Fitting a nanobody to a Clostridium starvation-inducible DNA-binding protein

How do you grip a surface made largely of residues that are comfortable in water? Our site on the starvation-inducible DNA-binding protein from Clostridium mixes lysines, acids and amides with a few hydrophobic side chains, spread over helices and loops. A binder has to repay the cost of displacing that water with close fit and well-placed polar partners. Every effect on binding described here, like every structure, comes from computation rather than a laboratory test.

The target: MAKQDSNKLVKELNIFVSNMGILYTKVHNYHWYIEGPGFFQLHKQYEEYYMAVSEDYDLVAERLLIMGYKPLANTNDYLENATLKDRKSEPISTKQSVTDLKADFKHISDQLKKLIDLSEEAGDDVTNDMMISLKTKYDKYIWMLDSYEG

The starting nanobody, 126 residues long: QVQLVESGGGLVQAGGSLRLSCAASGRTAGLFAMGWFRQAQGKEREFVATINLLNDRPYYTNSVKGRFTISRDDATNTVYLQMNSLKPEDTAIYYCAATEEPDRRYFTKLEYMDYWGQGTQVTVSS

Modelled complex:
Amino acid sequence: MAKQDSNKLVKELNIFVSNMGILYTKVHNYHWYIEGPGFFQLHKQYEEYYMAVSEDYDLVAERLLIMGYKPLANTNDYLENATLKDRKSEPISTKQSVTDLKADFKHISDQLKKLIDLSEEAGDDVTNDMMISLKTKYDKYIWMLDSYEG
Amino acid sequence: QVQLVESGGGLVQAGGSLRLSCAASGRTAGLFAMGWFRQAQGKEREFVATINLLNDRPYYTNSVKGRFTISRDDATNTVYLQMNSLKPEDTAIYYCAATEEPDRRYFTKLEYMDYWGQGTQVTVSS
Repeated sequence: MAKQDSNKLVKELNIFVSNMGILYTKVHNYHWYIEGPGFFQLHKQYEEYYMAVSEDYDLVAERLLIMGYKPLANTNDYLENATLKDRKSEPISTKQSVTDLKADFKHISDQLKKLIDLSEEAGDDVTNDMMISLKTKYDKYIWMLDSYEG
Repeated sequence: QVQLVESGGGLVQAGGSLRLSCAASGRTAGLFAMGWFRQAQGKEREFVATINLLNDRPYYTNSVKGRFTISRDDATNTVYLQMNSLKPEDTAIYYCAATEEPDRRYFTKLEYMDYWGQGTQVTVSS
């Protein structure tokens, strides 16, 4: 029973690592391609976001290693297994980038809820605590972007 | 420390159907793909079908596309091969295999399979 619950958790953690690898690139895309009102604020804010994304998925990949499993660690594997989609290399309005990034963070937050449930089912308190802490952070990002939209 | 147990082989008439099952047990959380290879008498073992265990994407050898369907039941760690429109050339020992290799380019390569079942005989009479 615990092995089967851990099986789902391990697979979902690797999908999460893949999503975060895609998101890291996607936040850079927004950072580079935004145009319009709020550019200076969002250009700086998006830098802070992709630095946080980088730290967060390193944390999860290392958790997989500590659990004795292989984290996915190349861009082909991320594209194969991610549920989050990348973005074309093209301009985006600041307004549209906020809407789109909020949706991207919502996607991550929904996955973190699933990971909280899977880690609880597996009896993995350490992963559960980690996923709860991450969900708190990404929910705050969603609130901040929502507030920026007005 | 993964064990694979096949079932569902047998004798069937050309044009008939069989469904193979492969149950995985042990430390299965580290697996990235599972599936089937086959070996006809006097021939080398060859790829038939595998499935990506993270996203359910299947891979098939050309000779079975449209006739065979691979699927899985995550709750029971079981992979199925539905074999329809069977032909005498499908006669072989069918081996379940699984890999801890994450790179999808190697999901169809027998040399990258880490675990093997003992095989189940499929015989298709003309």

Numbering runs sequentially along each chain, without an antibody scheme. At the outset, the binder's CDR1 lies against target N7, V10 and the loop from G68 to L72. CDR2 meets target K11, E80 and N81, while CDR3 reaches target K70, D77 and E80. Every mutation is in the binder, and each mutant is built on the current lead, the best design so far, and compared with it.

1. A29T is predicted to destabilize the complex. In CDR1, A29 nestles against target N7, V10 and Y69. Threonine keeps those neighbors, but binder R27 loses its contact with target Y69. The branched side chain probably crowds a tight spot and disturbs the loop. We keep alanine.

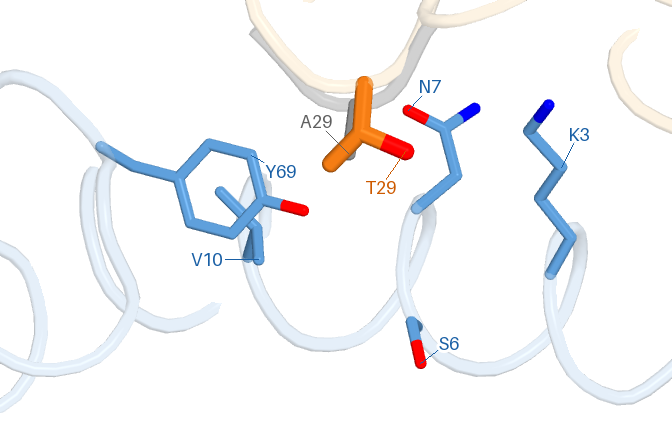
A29T near target N7, V10 and Y69, with the old side chain in gray, the new one in orange and target residues in blue. In every panel, a dashed line is a polar contact in that particular model; a bond that most other predictions lack is treated as absent in the text.

2. With L54K, predicted binding deteriorates sharply. L54, in CDR2, rests against target K11 and N81, and the mutant cannot be placed reliably on the target. Leucine suits the hydrocarbon stem of a lysine, whereas a second lysine may bring repulsion. We keep leucine.

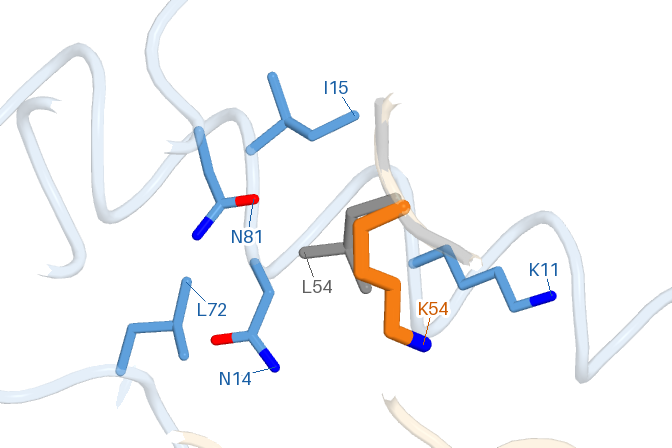
L54K, laid onto the earlier design's pose, near target K11, I15 and N81.

3. For L54F, we expect much weaker binding than the current lead's. Leucine's contacts with target K11 and N81 give way to an uncertain docking. Phenylalanine is hydrophobic too, so we infer that shape matters here as well. The mutation is dropped.

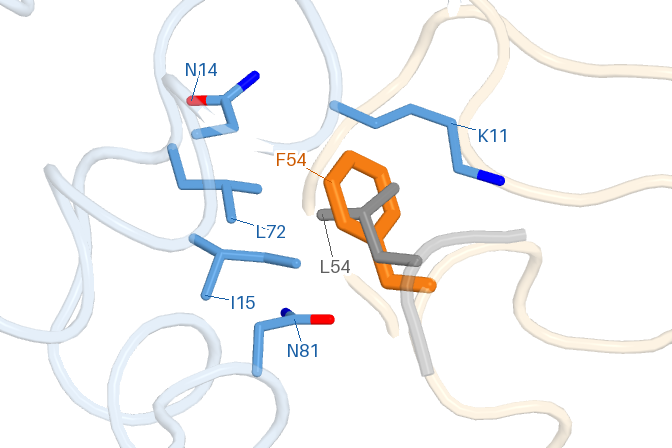
L54F beside target K11, I15 and N81.

4. Following F32L, the nanobody is predicted to bind far more weakly. F32, in CDR1, lies against target K70 and L72, and with leucine no dependable arrangement emerges. A broad, flat ring may cover those side chains in a way that leucine cannot. Phenylalanine stays.

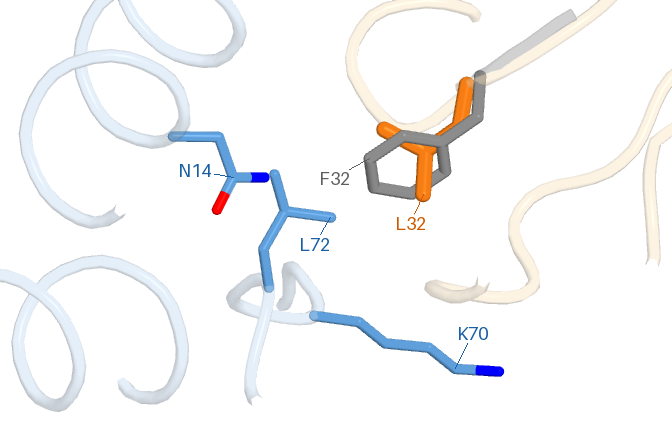
F32L beside target K70 and L72.

5. A29F greatly weakens modelled binding. Where alanine fits against target N7, V10 and Y69, the ring leaves us without a trustworthy complex. Threonine costs something and phenylalanine much more, which suggests there is little spare room. The current lead stands.

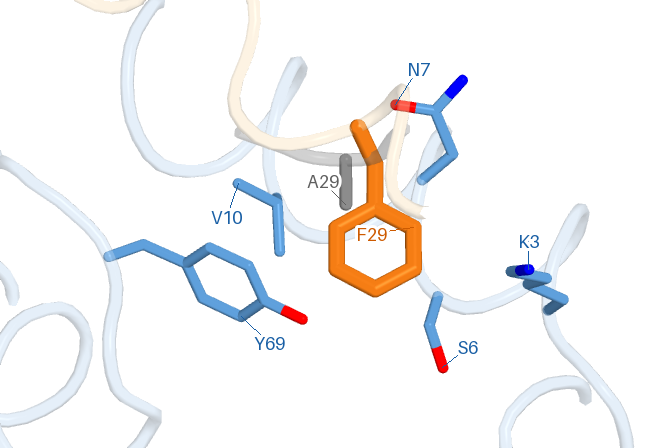
A29F among target N7, V10 and Y69.

6. Predicted binding by Y59F/Y106L surpasses that of the current lead. In CDR2, Y59 hydrogen-bonds to target E80, which phenylalanine, lacking the hydroxyl, only grazes. Position 106, in CDR3, has no consistent target contact before or after. These contacts do not explain the gain, and we cannot credit either mutation alone. Both go forward in the new lead.

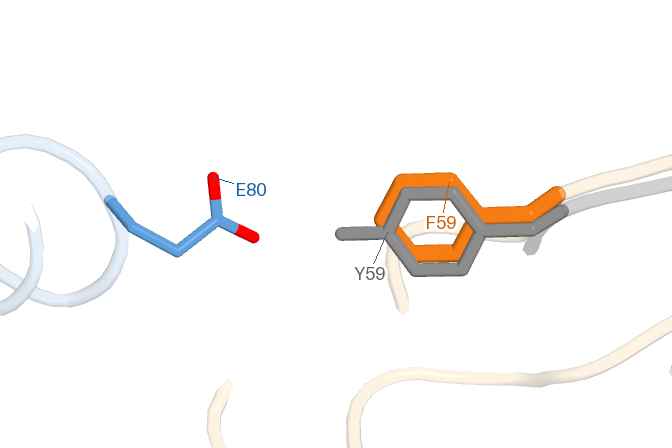
Y59F, from the Y59F/Y106L mutant, near target E80.

7. L54S is computed to destabilize the complex severely. In the current lead, L54 touches target I15 as well as K11 and N81. With serine, the binding geometry becomes uncertain, plausibly because a short polar group cannot cover that partly hydrophobic patch. Leucine remains.

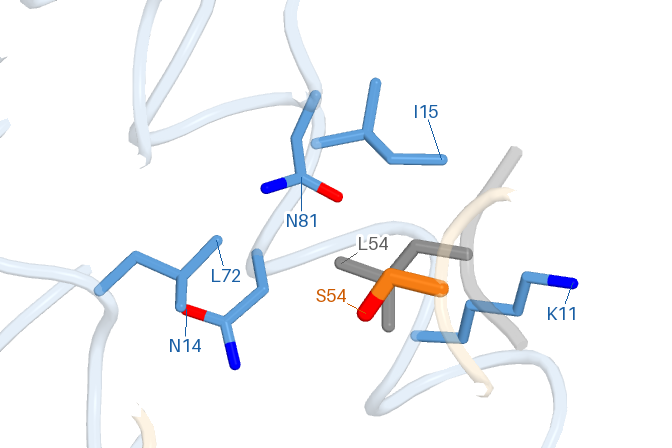
L54S facing target K11, I15 and N81.

8. With N52Y, predicted binding holds roughly steady. N52, in CDR2, hydrogen-bonds to target E80 and N81; tyrosine leans on both but bonds only to N81. Meanwhile, binder R104 gains a hydrogen bond to the target's N76 backbone and a salt bridge with its D77, and binder D103 no longer sits close to that like-charged aspartate. The gains and losses may cancel, and we retain asparagine.

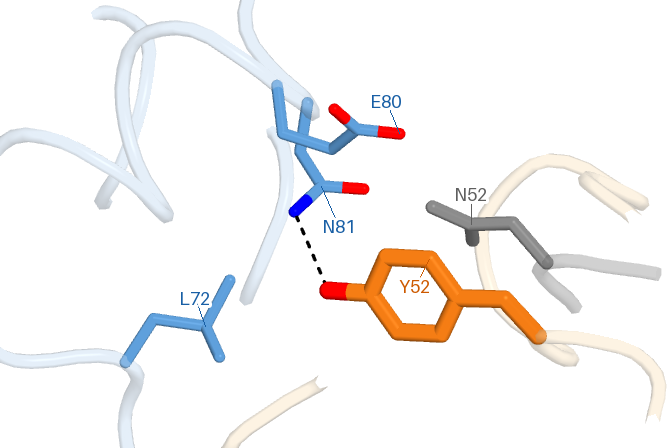
N52Y beside target E80 and N81.

9. For F32I, we expect binding to fall far below the current lead's. Phenylalanine's contact with target K70 and L72 is replaced by no clear binding mode. Isoleucine fares like leucine, so hydrophobicity without the ring's size and shape seems insufficient. We discard it.

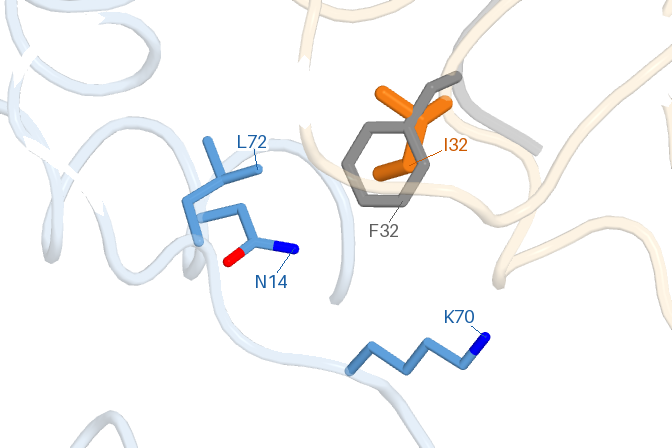
F32I beside target K70 and L72.

10. Following L54G, the nanobody binds much more weakly in the prediction. Glycine removes the side chain that meets target K11, I15 and N81, and the docking is again unreliable. An uncovered patch and a looser loop could both contribute. We stay with leucine.

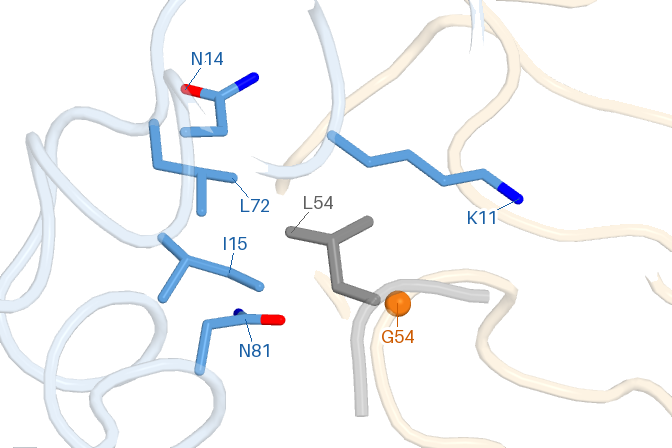
L54G facing target K11, I15 and N81.

11. T28R improves predicted binding. In the current lead, this CDR1 threonine only brushes target N7. With arginine, the binder's backbone at positions 28, 29 and 31 hydrogen-bonds to target K11. Since these bonds use the main chain, the benefit may come from how the loop settles. This mutant becomes the current lead.

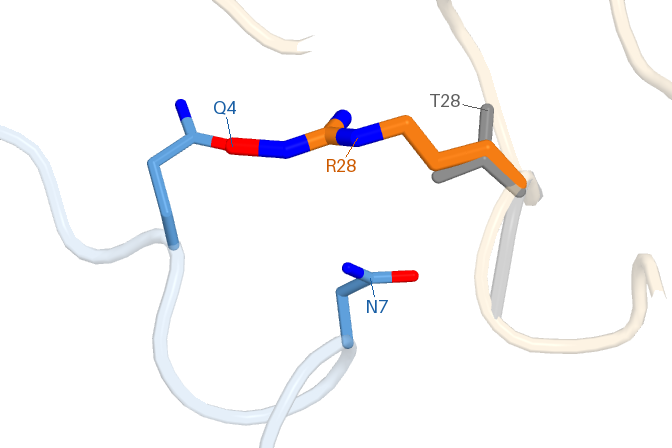
T28R near target Q4 and N7.

12. Predicted binding by L31W/F32N trails far behind the current lead's. In CDR1, L31 offers its backbone to target K11, while F32 covers target K70 and L72. The double mutant has no convincing placement. Losing the ring is a plausible cause, given the other substitutions at 32, but we cannot separate it from adding tryptophan. Neither is kept.

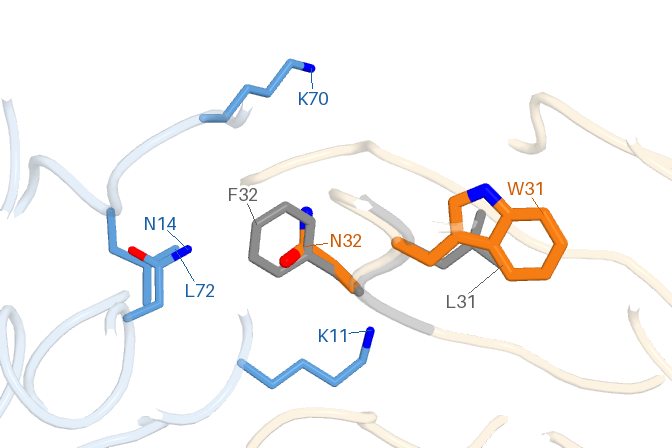
L31W/F32N, laid onto the earlier design's pose, near target K11, K70 and L72.

13. L54Y is predicted to destabilize the complex greatly. Tyrosine still touches target K11, and it contacts and hydrogen-bonds to target N14, but it gives up I15 and N81. Binder L53 gains a backbone bond to K11, while those from binder R28, A29 and L31 disappear, and binder R72 comes near that lysine's like charge. The bulky ring apparently rearranges the interface at a cost the new bonds cannot repay. Leucine stays.

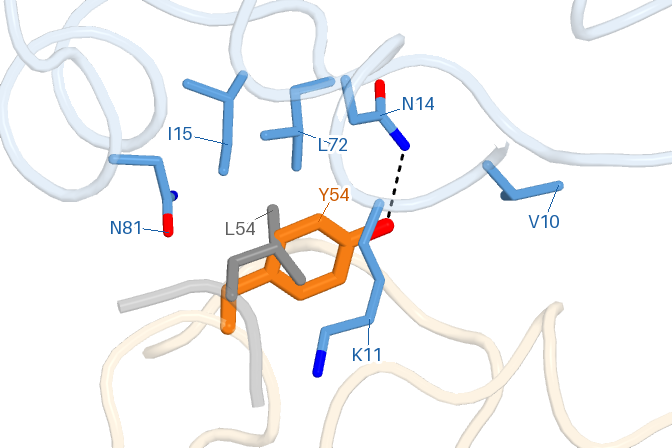
L54Y among target K11, N14, I15 and N81.

14. With R27I, computed binding deteriorates steeply. R27, in CDR1, hydrogen-bonds to the backbone of target G68 and lies along Y69. Isoleucine yields no credible docking, perhaps because it lacks both arginine's reach and its hydrogen-bonding tip. We keep arginine.

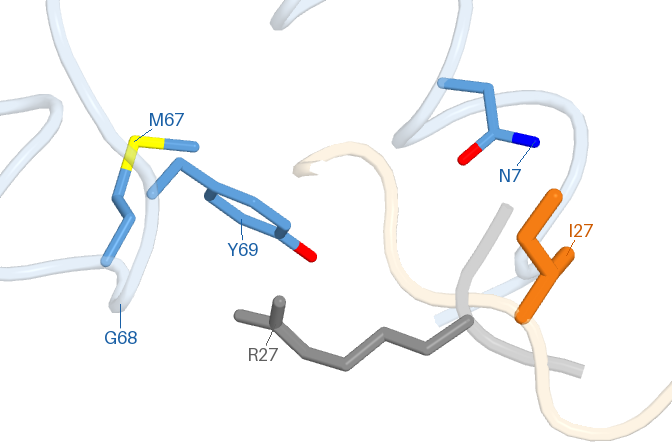
R27I near target G68 and Y69.

15. For P102T, we expect stronger binding than the current lead's. In CDR3, proline contacts target L72; threonine preserves that contact and adds a hydrogen bond to target D77. Binder D103 is no longer close to D77, though binder E101 loses a salt bridge with target K70. The new bond and reduced repulsion likely outweigh that loss. We carry the mutation forward.

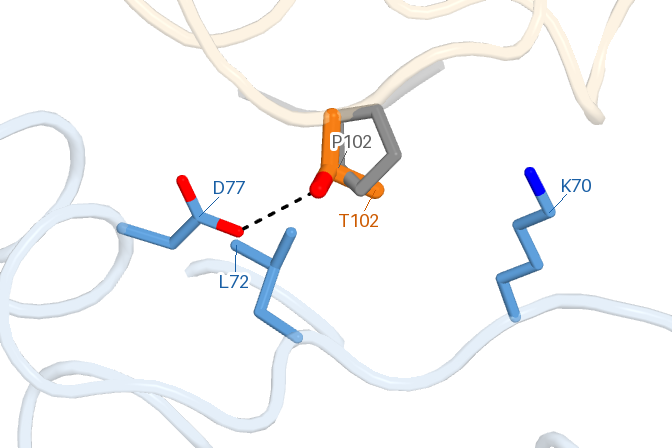
P102T among target K70, L72 and D77.

The best design overall is T28R/Y59F/P102T/Y106L, with a confidently modelled interface and predicted binding far better than at the start. In this complex, binder R28 forms a salt bridge with target D5, as does framework D74 with target K8.

Its sequence: QVQLVESGGGLVQAGGSLRLSCAASGRRAGLFAMGWFRQAQGKEREFVATINLLNDRPFYTNSVKGRFTISRDDATNTVYLQMNSLKPEDTAIYYCAATEETDRRLFTKLEYMDYWGQGTQVTVSS

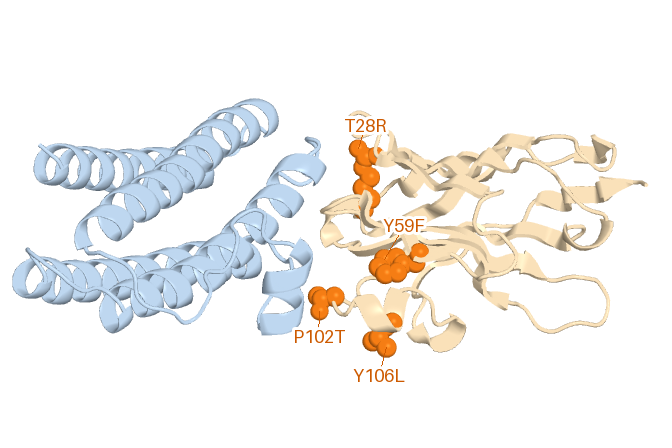
The whole final complex, with the target in pale blue, the binder in pale orange and side chains that differ from the start as orange spheres.

So what does this target want? The predictions favor closely fitted side chains at the binder's nonpolar contacts: a small alanine at 29 against target N7, V10 and Y69, phenylalanine at 32 over K70 and L72, and leucine at 54 against K11, I15 and N81. Around them, they favor arginine at 27 for the target's G68 and Y69, arginine at 28 with the CDR1 backbone engaging K11, and threonine at 102, which serves both L72 and D77. Target E80 is held by binder N52, N55, R57 and R104, although only 52 is tested among these, and it tolerates tyrosine. F59 and L106 are supported only as a pair. The predictions argue against enlarging 29, giving up the ring at 32, putting isoleucine at 27, or making 54 small, positively charged or aromatic.